Scientist: A helical tryptophan sits amid the binding site on our target, the sulfurtransferase complex subunit TusB from a Xanthomonadales bacterium.

The target is: MSALHHVSVGPTAREHWAQLELALGEGDVLVLLDGATADLAAIAAWKRSLALELRCVIPQIALLAGLAVPPAIEVIDDRHWWRLIASHEILLEWN

The starting nanobody is: QVQLQESGGGLVQPGGSLRLSCSASGSTFLIIIMGWYRQALGKQRELVANIFRDGYTDYIDSVKGRFTISRDNAKNMVYLQMNSLKPEDTAVYFCNAVEMDRRHLSRIRQYWGQGTQVTVSS

Folding the sequences together gives this model.
């Protein structure tokens, strides 16, 4: 049973990210929002360092103009985001 | 705070029909998903149907072709038309709403109604 995480802080919020890492499970989905979008390259590098199947997505509405999105991060539309919310029993927020 | 109020439950014969209604009040943000879940005695609560603000619908397989979900966004109402009812549809039906704050996108709130009993018995 995978979890959907809404993440609003980036890796520089070290305590939140350490707690996030402890809460991660195989096949979990991270939705990157707000402060988490400040350094997507750092998040892509962090994802590569995990021995875990993890999906990182960013909703189009959260994507600032001109922001480069690494290949490890998928851009999704509103309907796809809403389907993720509706299909996960475990919803976690990291603010 | 969103408050959800269900109505329309009751006792019906197999093959009968019911229409459930749910009103959402007190919303200050966008209700992106409304839906119906059900819980039969001794079982886990399960999704029955969802409807998104854009009109997209999803159903569990056991109700497809028999149940129809619809919503009125202006009134924050959701409906479940239940046709060809079977004894296995007997459950307490719960309205669910998911609210999103466009200013703080990580703020996703779920709300639940009190439930309405549907009993299908000969």

With each chain numbered sequentially, not by an antibody scheme, how do they meet?

Colleague: All structures and outcomes here are computed, not measured. That tryptophan, target Trp82, touches binder Ile32 and Ile33 in the CDR1 loop and Phe52, Arg53 and Asp54 in CDR2. The binder's CDR3, including Met100, Leu105 and Ser106, reaches target Trp81, Leu33 and Ser8.

Scientist: In the first trial, do Tyr56Phe, Leu105Met and Ser106Asn make a better or worse binder?

Colleague: A worse one, as predicted. Binder Tyr56 in CDR2 hydrogen-bonds to target Arg83, and binder Ser106 to target Ser8 and Asn95. Removing the tyrosine hydroxyl and enlarging the serine may disrupt those bonds, but the variant cannot be placed reliably. The start remains the incumbent, our best so far.

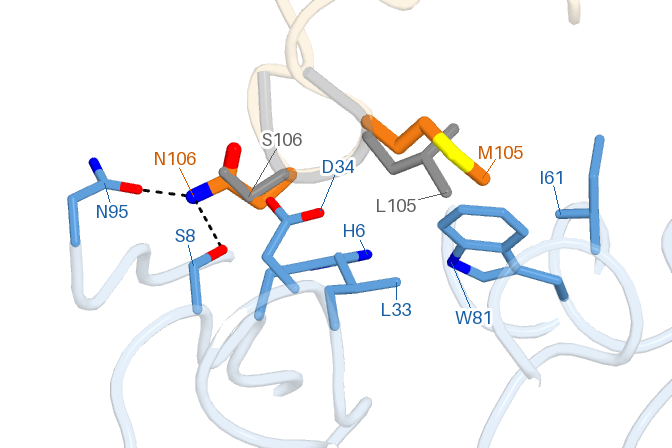
Leu105Met and Ser106Asn near target Ser8, Leu33 and Asn95, with old side chains gray, new ones orange and target residues blue. In every panel, a dashed line is a polar contact in that particular model; the description keeps to bonds found in a majority of the models.

Scientist: Is binding diminished with Asp54Asn, Tyr56Ser, Val98Leu and Leu105Arg?

Colleague: Yes, predicted binding is greatly diminished. Binder Asp54 forms a salt bridge with target Arg79, while binder Leu105 nestles against target Leu33, Ala62 and Trp81. No dependable pose emerges, but neutralising the bridge and putting charge into a nonpolar patch could both hurt.

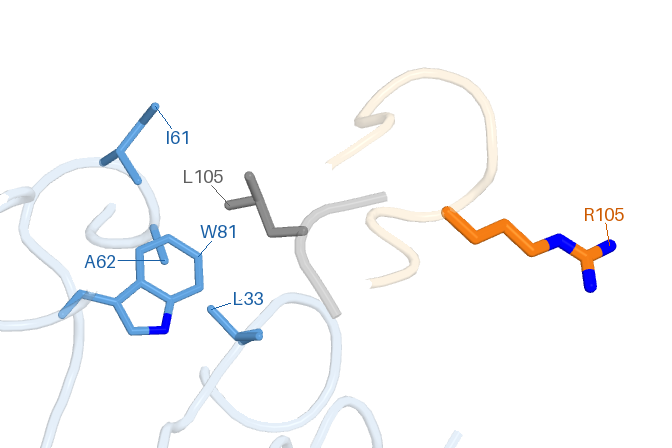
Leu105Arg, laid onto the earlier pose, near target Leu33, Ala62 and Trp81.

Scientist: Should Phe52Tyr, Met100Leu and Arg109Asn keep, gain or lose binding?

Colleague: They are expected to lose binding. Binder Tyr52 keeps phenylalanine's contacts with target Trp82 and Arg83 but not Arg79 and Ala86, and Leu100 still meets target Trp81. Asn109 gives up a salt bridge to target Glu93. A new bridge from binder Asp58 to target Arg83 apparently cannot compensate.

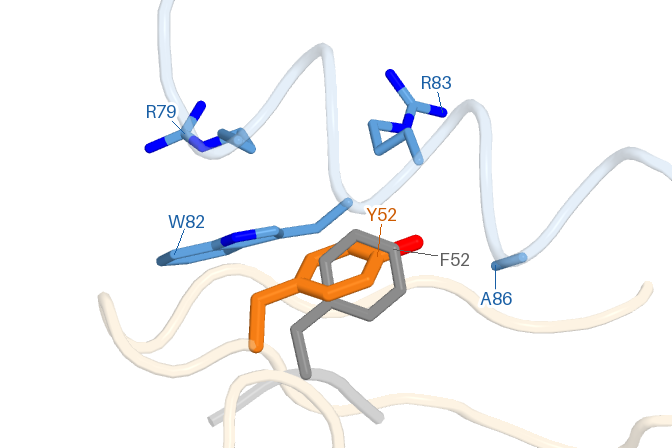
Phe52Tyr beside target Arg79, Trp82, Arg83 and Ala86.

Scientist: With Tyr56Ala, Arg102Lys, Ser106Ala and Arg107Gln, does it bind more or less avidly?

Colleague: Less avidly, in the prediction. Both alanines lose their predecessors' hydrogen bonds. The pose shifts, and although binder Lys102 settles against target Ile61, binder Ile33 leaves target Ile85 and Ala86, which may add to the cost.

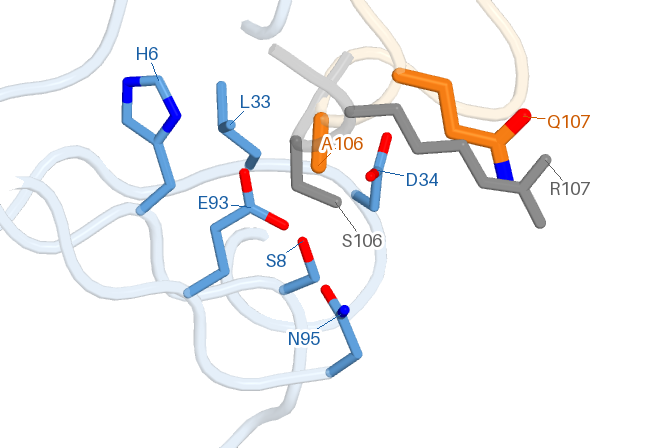
Ser106Ala and Arg107Gln near target Ser8, Glu93 and Asn95.

Scientist: Is Phe52Tyr with Arg107Asn affinity-enhancing, reducing or neutral?

Colleague: Strongly affinity-reducing, as computed. In the incumbent, Phe52 lies against the target helix bearing Trp82, while Arg107 only grazes target Glu93. The variant has no trustworthy pose, and these contacts do not explain so large a drop.

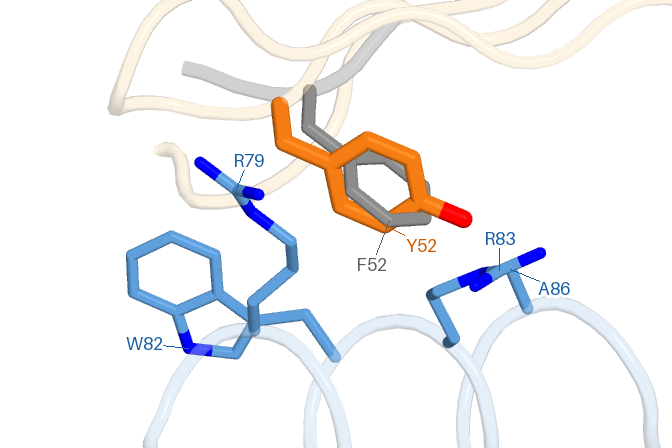
Phe52Tyr with target Trp82 and Arg83.

Scientist: Do Tyr56Arg and Leu105Ile give a better or worse binder?

Colleague: A far worse one, by prediction. Arginine replaces a ring resting on target Arg79 and Arg83, inviting repulsion, and isoleucine's earlier branch may fit poorly beside target Trp81. Without a reliable pose, both are inferences.

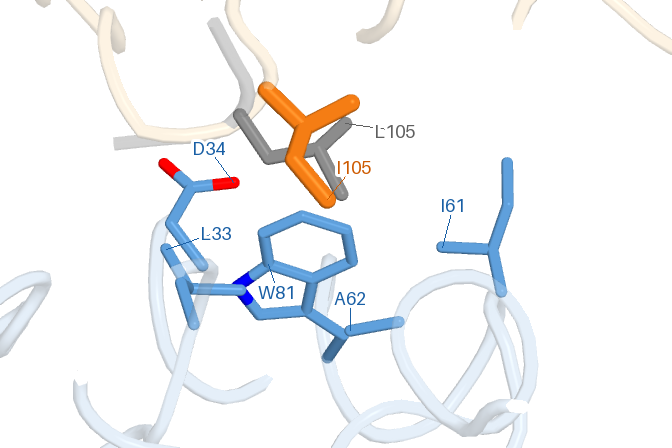
Leu105Ile near target Leu33, Ala62 and Trp81.

Scientist: Do Phe52Tyr, Tyr56Ser and Arg102Leu diminish binding?

Colleague: Yes, modelled binding falls. Binder Arg102 only brushes target Ile61, whereas both edited rings lean on target Arg79 and Arg83. Disturbed aromatic packing is plausible, though the variant's placement is uncertain.

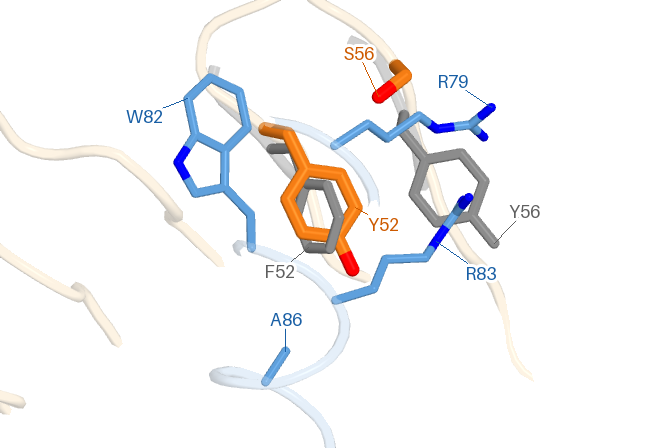
Phe52Tyr and Tyr56Ser near target Arg79, Trp82 and Arg83.

Scientist: Would Phe52Tyr, Tyr56Ser and Arg107Asn keep, gain or lose binding?

Colleague: They are expected to keep it about level, so the incumbent stays. The pose moves: binder Ile32 and Ile33 lose packing, while binder Arg53 and Asp58 gain salt bridges to target Asp78 and Arg79 respectively, perhaps compensating. Adding Tyr56Ser thus rescues the earlier Phe52Tyr and Arg107Asn pair, so removing that ring is not always costly.

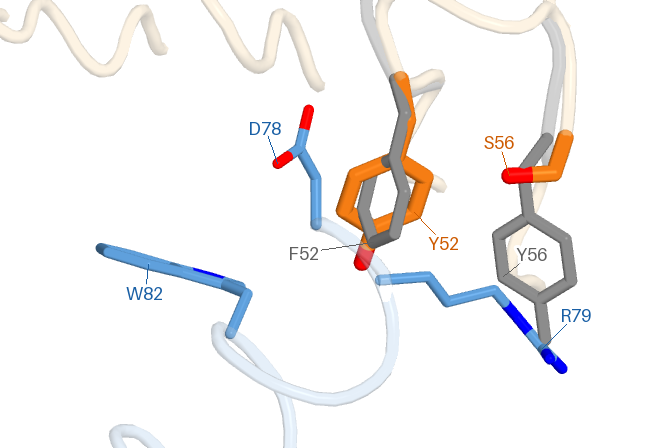
Phe52Tyr and Tyr56Ser near target Asp78, Arg79 and Trp82, with the old binder laid onto the new pose.

Scientist: Does the Asp54Pro, Tyr56Phe and Leu105Ala variant bind more or less avidly?

Colleague: Far less avidly, as modelled. The edits remove the charge that pairs with target Arg79, the hydroxyl near target Arg83 and most of the side chain against target Leu33 and Trp81. Any could matter, and no credible pose distinguishes them.

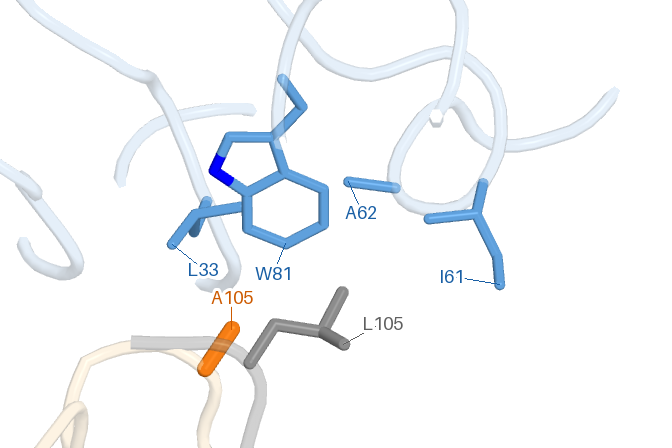
Leu105Ala beside target Leu33, Ala62 and Trp81.

Scientist: How would you categorise Phe52Arg, Tyr56Trp and Leu105Tyr?

Colleague: As strongly reducing predicted affinity. Binder Arg52 would bring positive charge to where phenylalanine meets target Arg79 and Arg83, and the two larger rings may crowd their sites. The new geometry is unresolved.

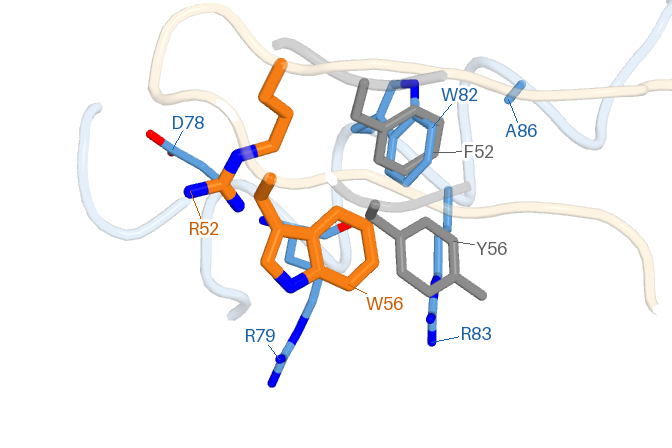
Phe52Arg and Tyr56Trp near target Arg79, Trp82 and Arg83.

Scientist: Do Phe52Tyr, His104Arg and Gln110Arg make a better or worse binder?

Colleague: A better predicted binder, and the new incumbent. Where binder Gln110 hardly reaches target Leu91, Arg110 hydrogen-bonds to the backbone of target Ile85 and His88. Its long, positive side chain plausibly suits carbonyls at a helix end. Binder Arg104 skims target Asp34, Tyr52 stays on target Trp82, and Asp58 bridges to target Arg83, though Ile108 loses its backbone bond to target Glu93. No single edit can claim the gain.

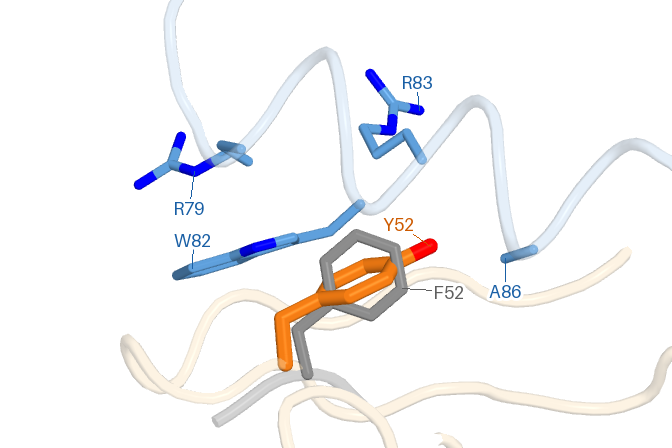
Phe52Tyr against target Trp82, Arg83 and Ala86.

Scientist: Is binding diminished by adding Met100Val and Ile108Val?

Colleague: No, predicted binding is enhanced, and both edits carry forward. Binder Val100 retains contact with target Trp81, and Val108 with target His6 and Ile85, while binder Ser106 gains packing against target His6. Smaller nonpolar side chains may let CDR3 settle more snugly.

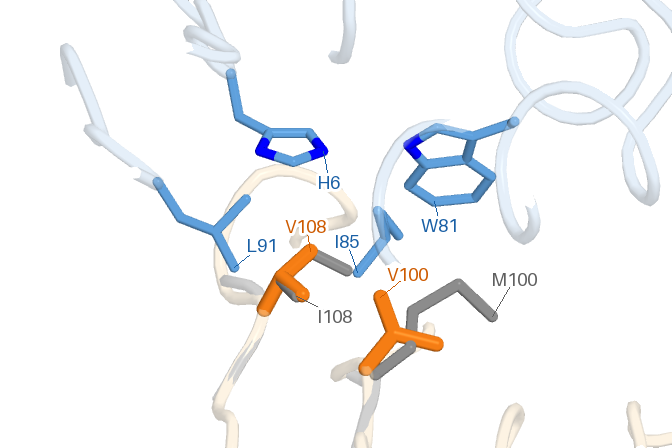
Ile108Val and Met100Val near target His6, Trp81 and Ile85.

Scientist: Should Tyr56Val and Ser106Thr keep, gain or lose binding?

Colleague: They are expected to lose a great deal. Binder Val56 touches target Arg79 but no longer Arg83. Thr106 keeps a hydrogen bond to target Asn95 but loses those the incumbent's serine makes to target Asp34. Binder Leu105 and Arg110 also shed contacts, so the extra methyl may displace the loop.

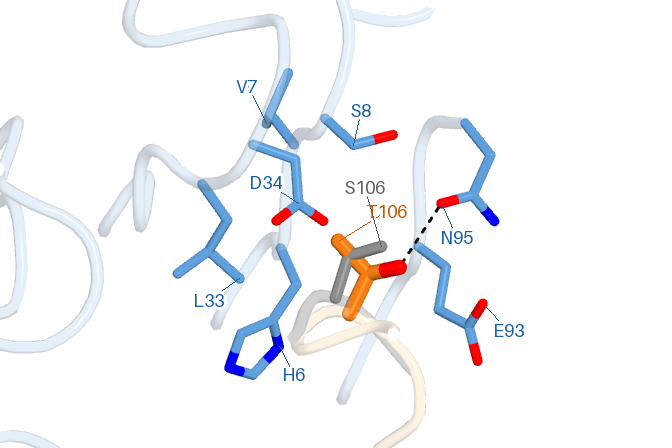
Ser106Thr among target His6, Asp34 and Asn95.

Scientist: With Ile32Trp, Tyr52Glu, Asp54Phe and Arg109Tyr, is binding more or less avid?

Colleague: Much less avid, as computed. Three side chains around target Trp82 change at once, and the charges pairing with target Arg79 and Glu93 disappear. That probably undermines the interface, though no firm pose shows how.

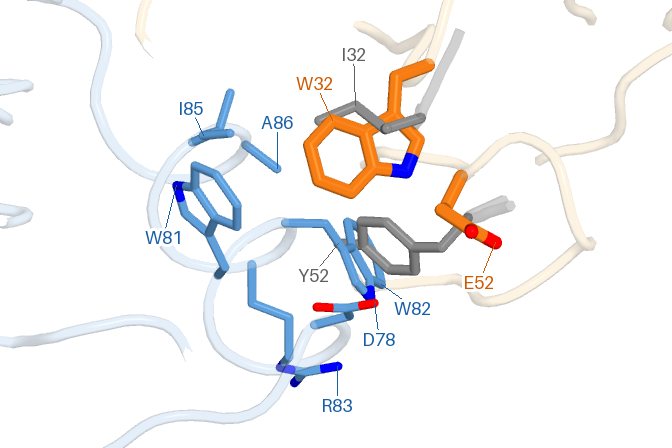
Ile32Trp and Tyr52Glu near target Trp82 and Arg83.

Scientist: Are Thr28Glu, Glu99Asp, Arg102Pro and Arg107Asn affinity-enhancing, reducing or neutral?

Colleague: Affinity-enhancing in the prediction, giving a new incumbent. The first three positions make no lasting target contact before or after, and binder position 107 still just grazes target Glu93. Binder Arg110 gains a hydrogen bond to the backbone of target Glu89. Proline might stiffen CDR3, but the edited residues' contacts do not explain the gain.

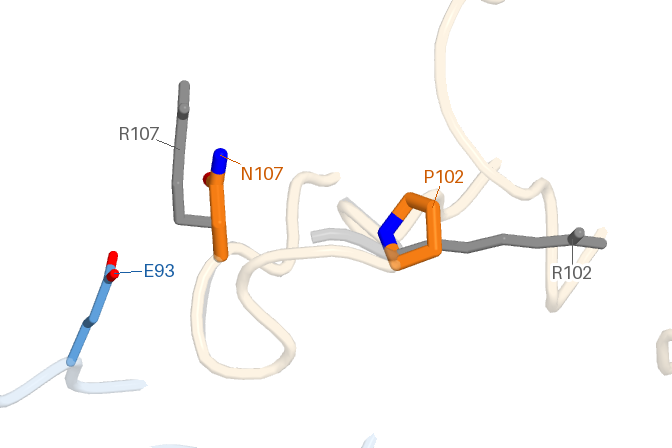
Arg107Asn and Arg102Pro with target Glu93.

Scientist: Do Arg53Leu, Arg104Thr and Leu105Asn make it better or worse?

Colleague: Worse, as predicted. Binder Leu53 still rests on target Trp82, and Thr104 stays peripheral. Polar Asn105 loses leucine's packing against target Leu33 and Ala62, and both it and binder Ser106 lose hydrogen bonds to target Asp34. New backbone bonds to target Glu93 seem insufficient to compensate.

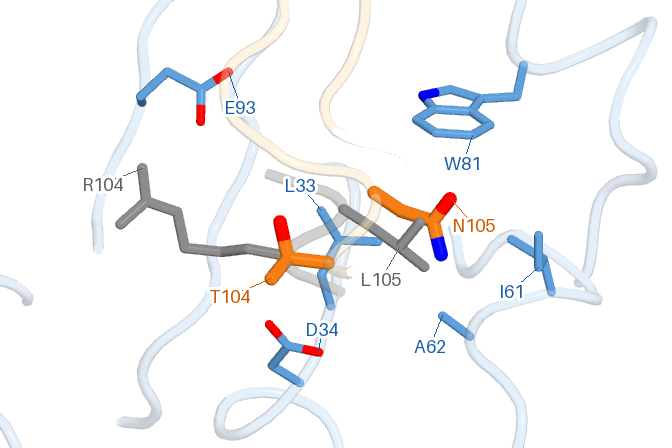
Leu105Asn and Arg104Thr near target Leu33, Asp34 and Ala62.

Scientist: Which design is best overall?

Colleague: The incumbent, predicted to bind far better than the start, with a confidently modelled interface. It carries Thr28Glu, Phe52Tyr, Glu99Asp, Met100Val, Arg102Pro, His104Arg, Arg107Asn, Ile108Val and Gln110Arg.

Its sequence is: QVQLQESGGGLVQPGGSLRLSCSASGSEFLIIIMGWYRQALGKQRELVANIYRDGYTDYIDSVKGRFTISRDNAKNMVYLQMNSLKPEDTAVYFCNAVDVDPRRLSNVRRYWGQGTQVTVSS

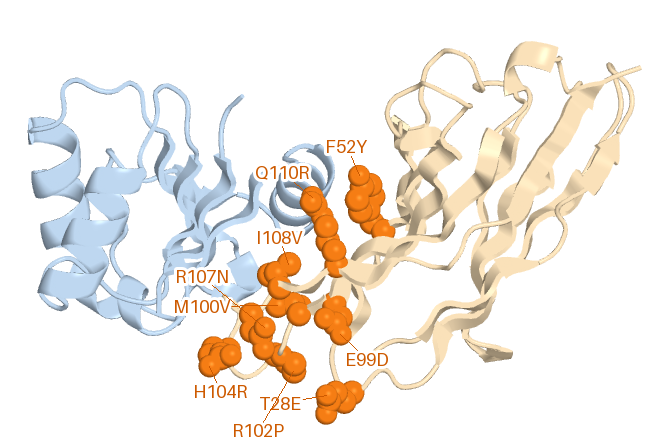
The final complex, with the target pale blue, the binder pale orange and side chains that differ from the start as orange spheres.

Scientist: What does this target want from a binder?

Colleague: The predictions favor nonpolar and aromatic packing around target Trp82, from binder Ile32, Ile33 and Tyr52. Target Arg79 and Arg83 take binder Tyr56 as a packing partner and binder Asp54 and Asp58 as countercharges. In CDR3, they favor Leu105 against target Leu33, Ile61, Ala62 and Trp81, a small Ser106 bonding to target Asp34, compact valines at 100 and 108, and Arg110 reaching the target backbone.

They argue against replacing binder Leu105, Ser106 or Asp54, or putting charge at 52 or 56, although those edits always come with others. Context matters too: Phe52Tyr and Arg107Asn together sharply lower the start's predicted binding, yet both belong to the best design.